Engineer: The site on this bacterial PTS sugar transporter subunit IIA mixes greasy side chains with charged and polar ones, so a binder must cover the former without stranding the latter away from water. Our starting point is a 63-residue minibinder.

Target: MALVDLLNKKVIKVPLKSKNKSDVLLELTTILAKAGKFKDIKSVVKALVERENIGSTGLGSGIAIPHAKTELVDELTVAVGISPKGIEFNAIDGELSTIFFLILAPPDQSVQHVKTLSEIANIVKDYSFCESLLEAKKPNTVLDIFKNTI

Starting binder: MDKKKEKILKKVAKEQSKKYGIEPNSQAFKDLNQIKKALLKTPFSVKMSAKLLRESYDIIGSN

How do they meet?

Analyst: The binder's second helix lies along the target helix carrying Val114 and Ser118. The following loop and third helix reach across target Leu59, Arg51 and Ser110. Every structure and binding effect here is computed rather than measured. Each step makes a substitution in the binder and is judged against the best design so far.

Engineer: Does glutamine in place of Glu55 loosen the predicted hold on the target?

Analyst: Yes, the modelled hold is reduced. Glu55, on the third helix, forms a salt bridge with target Arg51 and a hydrogen bond to target His67. The variant cannot be placed reliably, but losing the negative charge is a plausible cause.

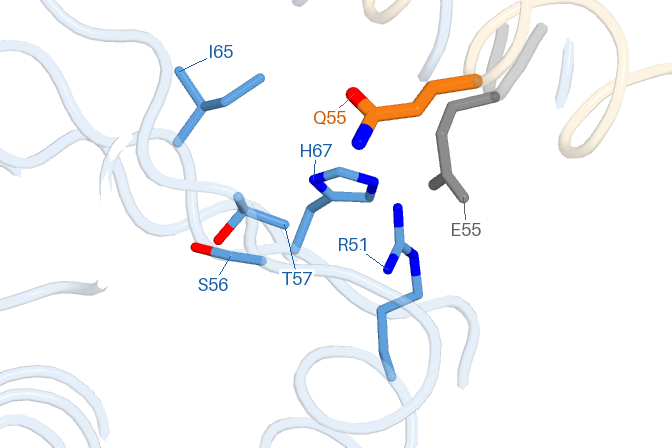
Glutamine (orange) in place of binder Glu55 (gray), with target residues including Arg51 and His67 in blue. The close-ups each come from a single predicted structure, whose polar contacts are dashed; the text counts only contacts that most of the models share.

Engineer: Does modelled binding survive glutamate in place of Leu52 intact?

Analyst: No, it is predicted to weaken greatly. Leu52, also on the third helix, rests against target Leu59 and Ile65. No trustworthy pose emerges, though burying a charge against those greasy residues is probably costly.

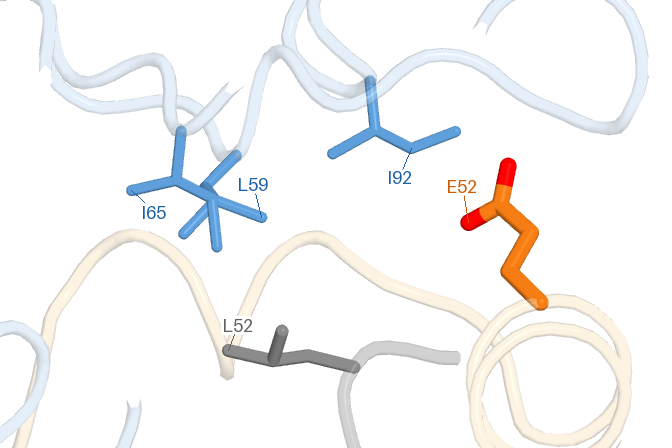
Glutamate in place of binder Leu52, overlaid on the earlier pose, with target Leu59, Ile65 and Ile92.

Engineer: Sum up the predicted effect of lysine in place of Leu52.

Analyst: A steep decline. The pose is again uncertain. Since either charge fares badly, the patch around target Leu59 and Ile65 appears to need a nonpolar partner.

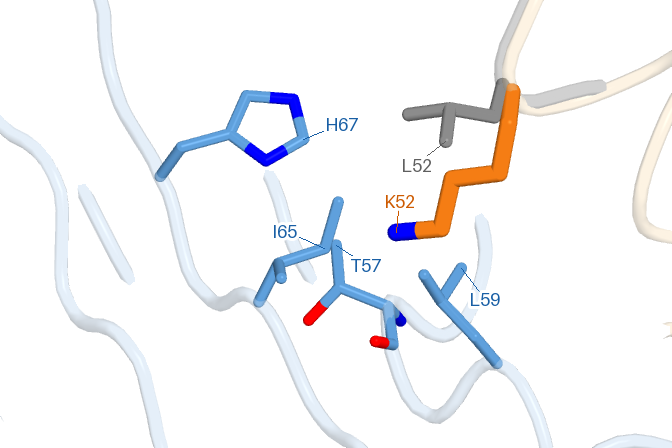
Lysine in place of binder Leu52, overlaid on the earlier pose, with target Leu59, Ile65 and His67.

Engineer: Is tryptophan in place of Thr42 deleterious to computed binding?

Analyst: Yes, it is predicted to be deleterious. This loop threonine only grazes target Ala121 and Lys125. A large ring may not fit there, but the variant has no dependable pose to confirm that.

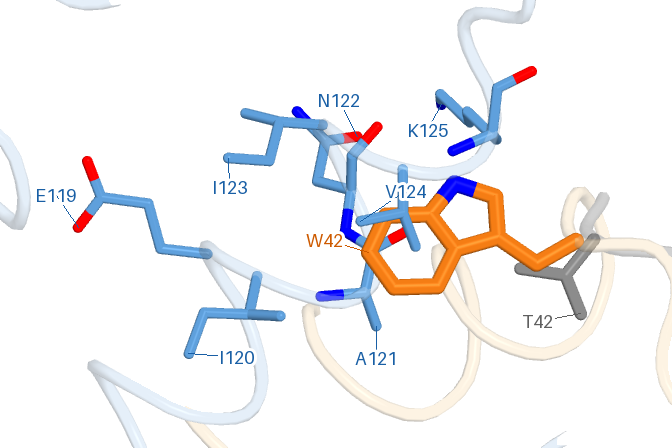
Tryptophan in place of binder Thr42, overlaid on the earlier pose, with target Ala121, Val124 and Lys125.

Engineer: Does tryptophan in place of Ser56 reduce predicted affinity?

Analyst: Yes, computed affinity seems to fall sharply. The small serine on the third helix sits against target Val114. Tryptophan's placement is uncertain, and its bulk may keep the helix from seating.

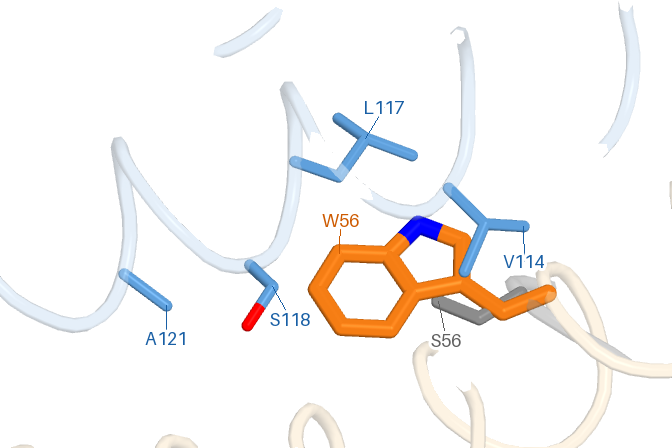
Tryptophan in place of binder Ser56, with target Val114, Leu117, Ser118 and Ala121.

Engineer: Does glycine in place of Lys41 weaken the modelled hold?

Analyst: No, the predicted hold becomes firmer, and glycine is carried forward. Either residue, at the end of the second helix, only brushes target Lys125. The backbone of binder Ala38 gains a hydrogen bond to that lysine, while binder Lys51 loses its bond to the backbone of target Ser56. Removing a positive charge near Lys125, or freeing the turn into the loop, may help.

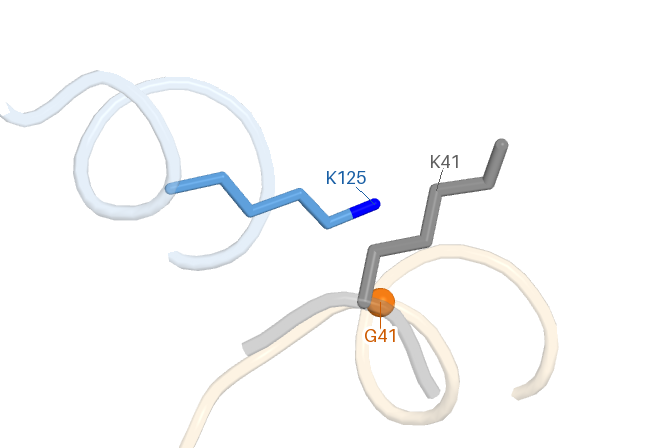
Glycine in place of binder Lys41, with target Lys125.

Engineer: Does predicted binding survive leucine in place of Ile35?

Analyst: Yes, and it improves greatly in the model, so leucine joins the best design so far. Isoleucine on the second helix meets target Leu117 and Ser118. Leucine keeps those contacts, reaches target Val114 and hydrogen-bonds through its backbone to Ser118. Binder Leu32 gains packing against Val114, while binder Ile59 loses it and binder Leu52 leaves target Leu59. Branching farther from the backbone probably suits both the helix and this surface.

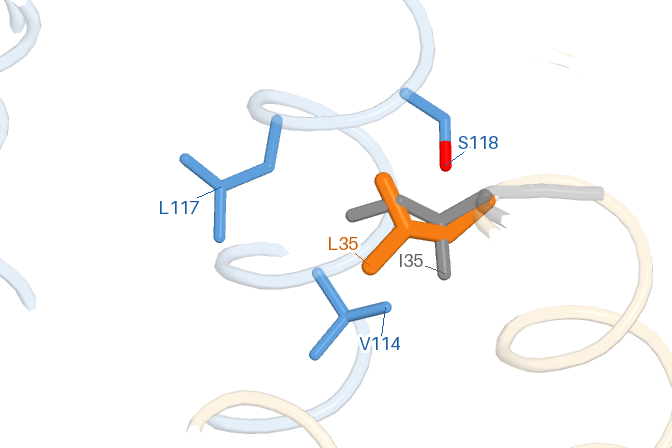
Leucine in place of binder Ile35, with target Val114, Leu117 and Ser118.

Engineer: In brief, what is the computed effect of arginine in place of Pro43?

Analyst: Essentially none, so proline stays. The loop proline leans on target Ser61. Arginine instead hydrogen-bonds to target Tyr127, packs against it, and bonds to the backbone of target Val124 and Lys125. The cost of ordering a flexible side chain may cancel those gains.

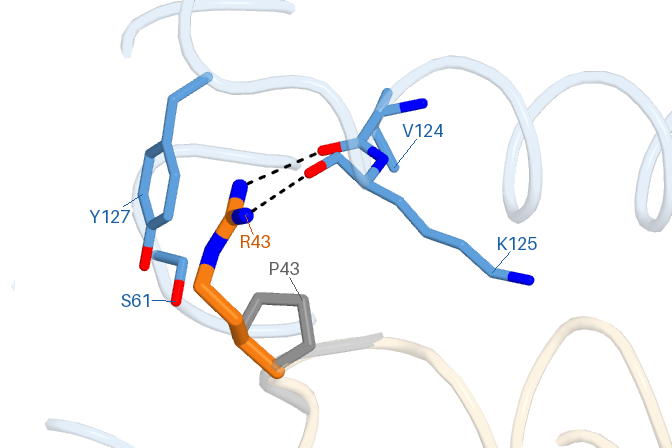
Arginine in place of binder Pro43, with target Ser61, Val124, Lys125 and Tyr127.

Engineer: Is glutamate in place of Gln27 harmful to modelled binding?

Analyst: No, it is predicted to be neutral and is not kept. Gln27, on the second helix, skims target Lys115, and glutamate finds no lasting partner. The position probably faces mostly water.

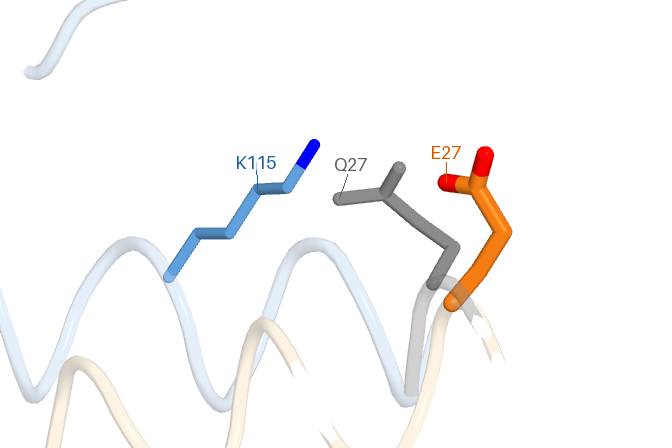
Glutamate in place of binder Gln27, with target Lys115.

Engineer: Does glutamate in place of Thr42 lower the expected affinity?

Analyst: Yes, predicted affinity seems to decrease. In the best design so far, Thr42 nestles against target Ala121 and Lys125, whereas glutamate hardly reaches the lysine. Binder Phe44 takes up those residues but leaves target Ile63, and binder Leu52 gains target Ile65. An opposite charge near Lys125 apparently cannot replace threonine's fit.

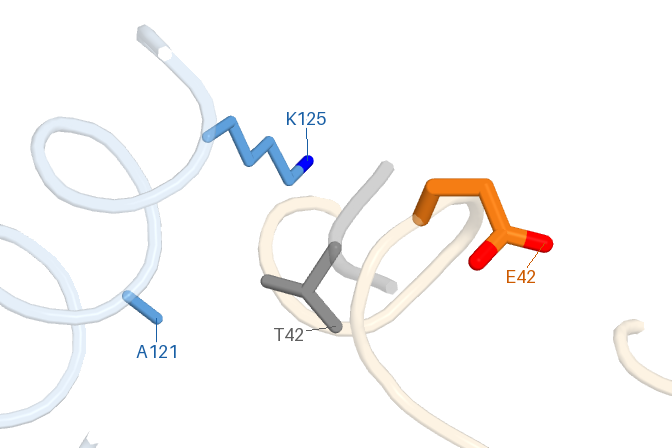
Glutamate in place of binder Thr42, with target Ala121 and Lys125.

Engineer: Does phenylalanine in place of Thr42 reduce the computed hold?

Analyst: Yes, the predicted hold is much reduced. The ring gives up target Ala121 and only grazes target Lys125, although binder Leu52 and Ile59 regain target Leu59 and Val114, respectively. Tryptophan, glutamate and phenylalanine are all larger than threonine, suggesting limited room.

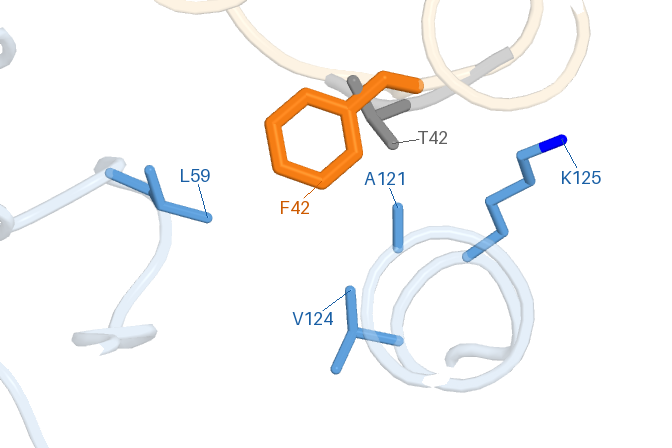
Phenylalanine in place of binder Thr42, with target Leu59, Ala121, Val124 and Lys125.

Engineer: Does modelled binding stay intact with lysine in place of Ile59?

Analyst: No, it is predicted to weaken severely. Ile59, late in the third helix, lies against target Ser110 and His113, and its backbone hydrogen-bonds to target Lys69 and Ser110. The variant has no convincing pose. Lysine may spoil the packing and bring a like charge near Lys69.

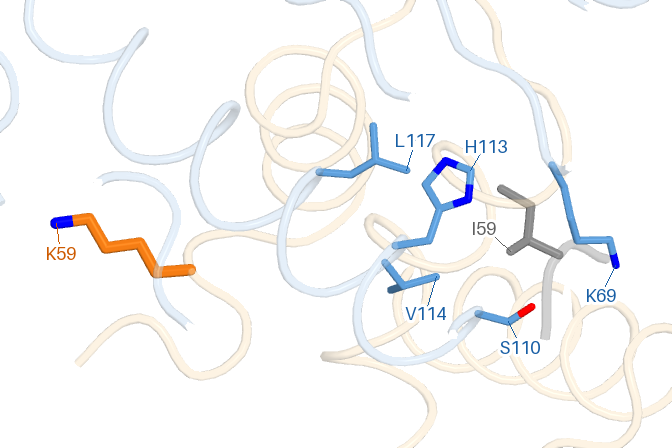
Lysine in place of binder Ile59, overlaid on the earlier pose, with target Lys69, Ser110 and His113.

Engineer: Briefly, what is the predicted consequence of aspartate in place of Gln27?

Analyst: None to speak of, and glutamine stays. Like glutamate, aspartate loses the faint touch on target Lys115. Binder Leu52 picks up target Leu117 without evident benefit.

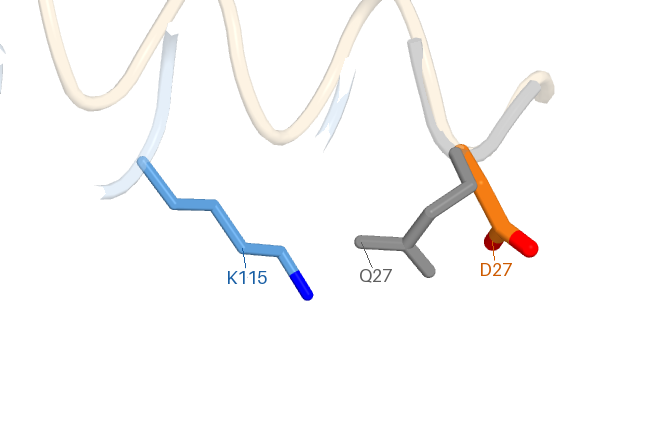
Aspartate in place of binder Gln27, with target Lys115.

Engineer: With Gly41 and Leu35 now in the binder, is glutamine in place of Glu55 deleterious in the model?

Analyst: Yes, predicted binding suffers again. Glutamine still lies against target Arg51 and hydrogen-bonds to it, but the salt bridge and the contacts with target His67 disappear. Binder Ser56 also leaves target Val114. Similar shape seems insufficient without the charge.

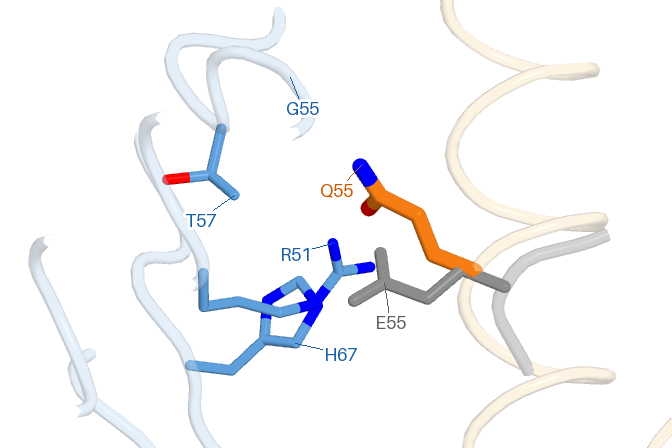
Glutamine in place of binder Glu55, with target Arg51, Gly55, Thr57 and His67.

Engineer: Does glutamate in place of Asp31 reduce computed affinity?

Analyst: No, predicted affinity seems to increase, and glutamate is carried forward. Aspartate on the second helix rests against target Lys115. Glutamate keeps that contact and adds target Val111. With the charge unchanged, the extra methylene's reach is the likely benefit.

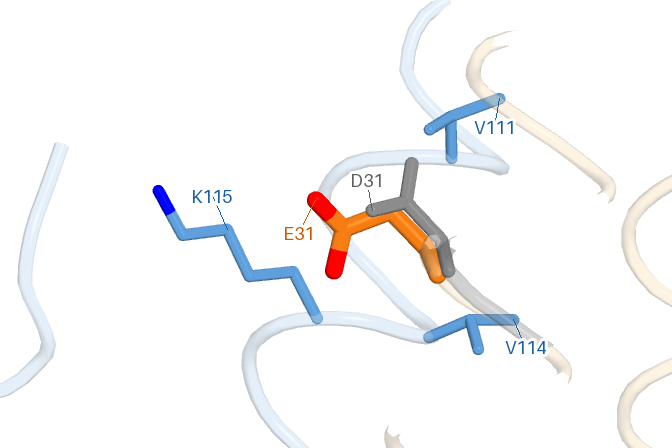
Glutamate in place of binder Asp31, with target Val111, Val114 and Lys115.

Engineer: On this updated design, does arginine in place of Pro43 loosen the modelled hold?

Analyst: No, the predicted hold is about the same, so proline remains. Arginine again trades contact with target Ser61 for hydrogen bonds to the backbone of target Val124 and Lys125. These may merely replace bonds to water.

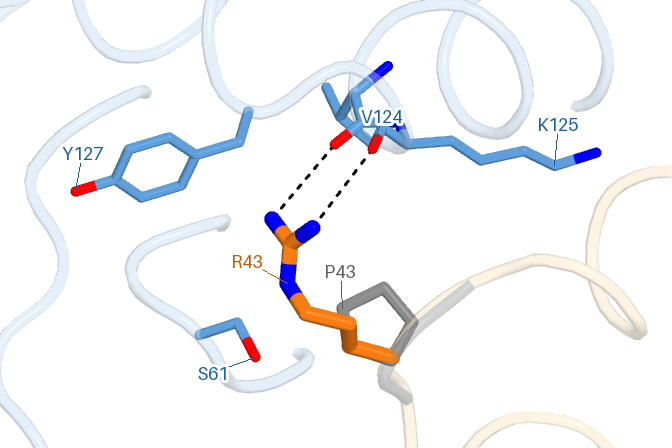
Arginine in place of binder Pro43, with target Ser61, Val124, Lys125 and Tyr127.

Engineer: Does computed binding survive asparagine in place of Gln34?

Analyst: Yes, it is predicted to stay intact, with no clear gain, so glutamine stays. Either amide on the second helix just brushes target Ser118. Binder Gln27 gains target Val111 and binder Phe44 gains target Gly60, to little apparent effect.

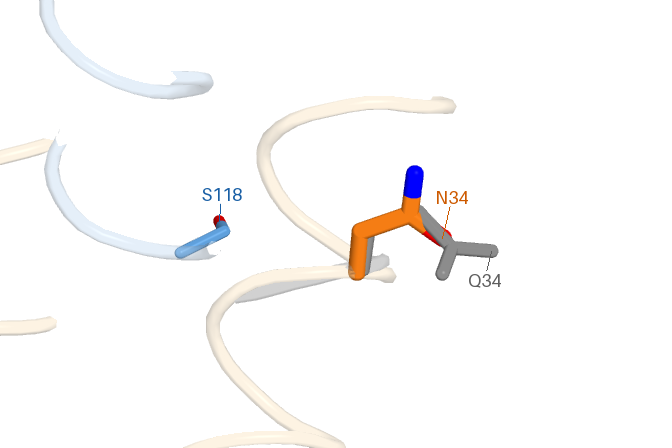
Asparagine in place of binder Gln34, with target Ser118.

Engineer: What is the predicted effect of alanine in place of Ser56?

Analyst: Negligible. Serine is retained. Alanine meets target Val114 just as serine does. Taken with the tryptophan result, this suggests that small size matters more than the hydroxyl.

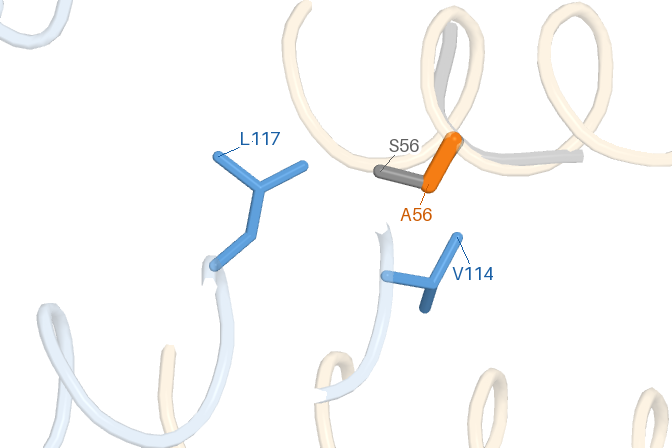
Alanine in place of binder Ser56, with target Val114 and Leu117.

Engineer: Which design is best overall?

Analyst: The one with glutamate in place of Asp31, leucine in place of Ile35 and glycine in place of Lys41. It is predicted to bind far better than the start, with a confidently modelled interface.

Final binder: MDKKKEKILKKVAKEQSKKYGIEPNSQAFKELNQLKKALLGTPFSVKMSAKLLRESYDIIGSN

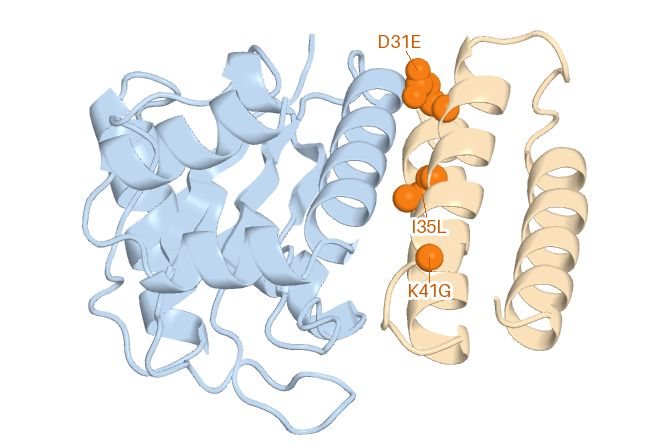
The whole final complex, with the target pale blue, the binder pale orange and side chains that differ from the start as orange spheres.

Engineer: What does this target want from a binder?

Analyst: The predictions favor a closely fitted nonpolar core, with binder Leu35 against target Val114 and Leu117, and binder Ile59 against target Ser110 and His113. Binder Leu32, Phe44, Met48 and Ile60 add packing, though no step tests them. Around that core, the models favor binder Glu55 for target Arg51 and His67, glutamate's reach at binder position 31, glycine at 41, compact threonine at 42 and a small residue at 56.

In the binder, the predictions argue against either charge at 52, even though its leucine's contacts vary, and against lysine at 59, bulk at 42 or 56, and neutral glutamine at 55. Acids at 27 and extra hydrogen bonds from 43 bring no expected gain.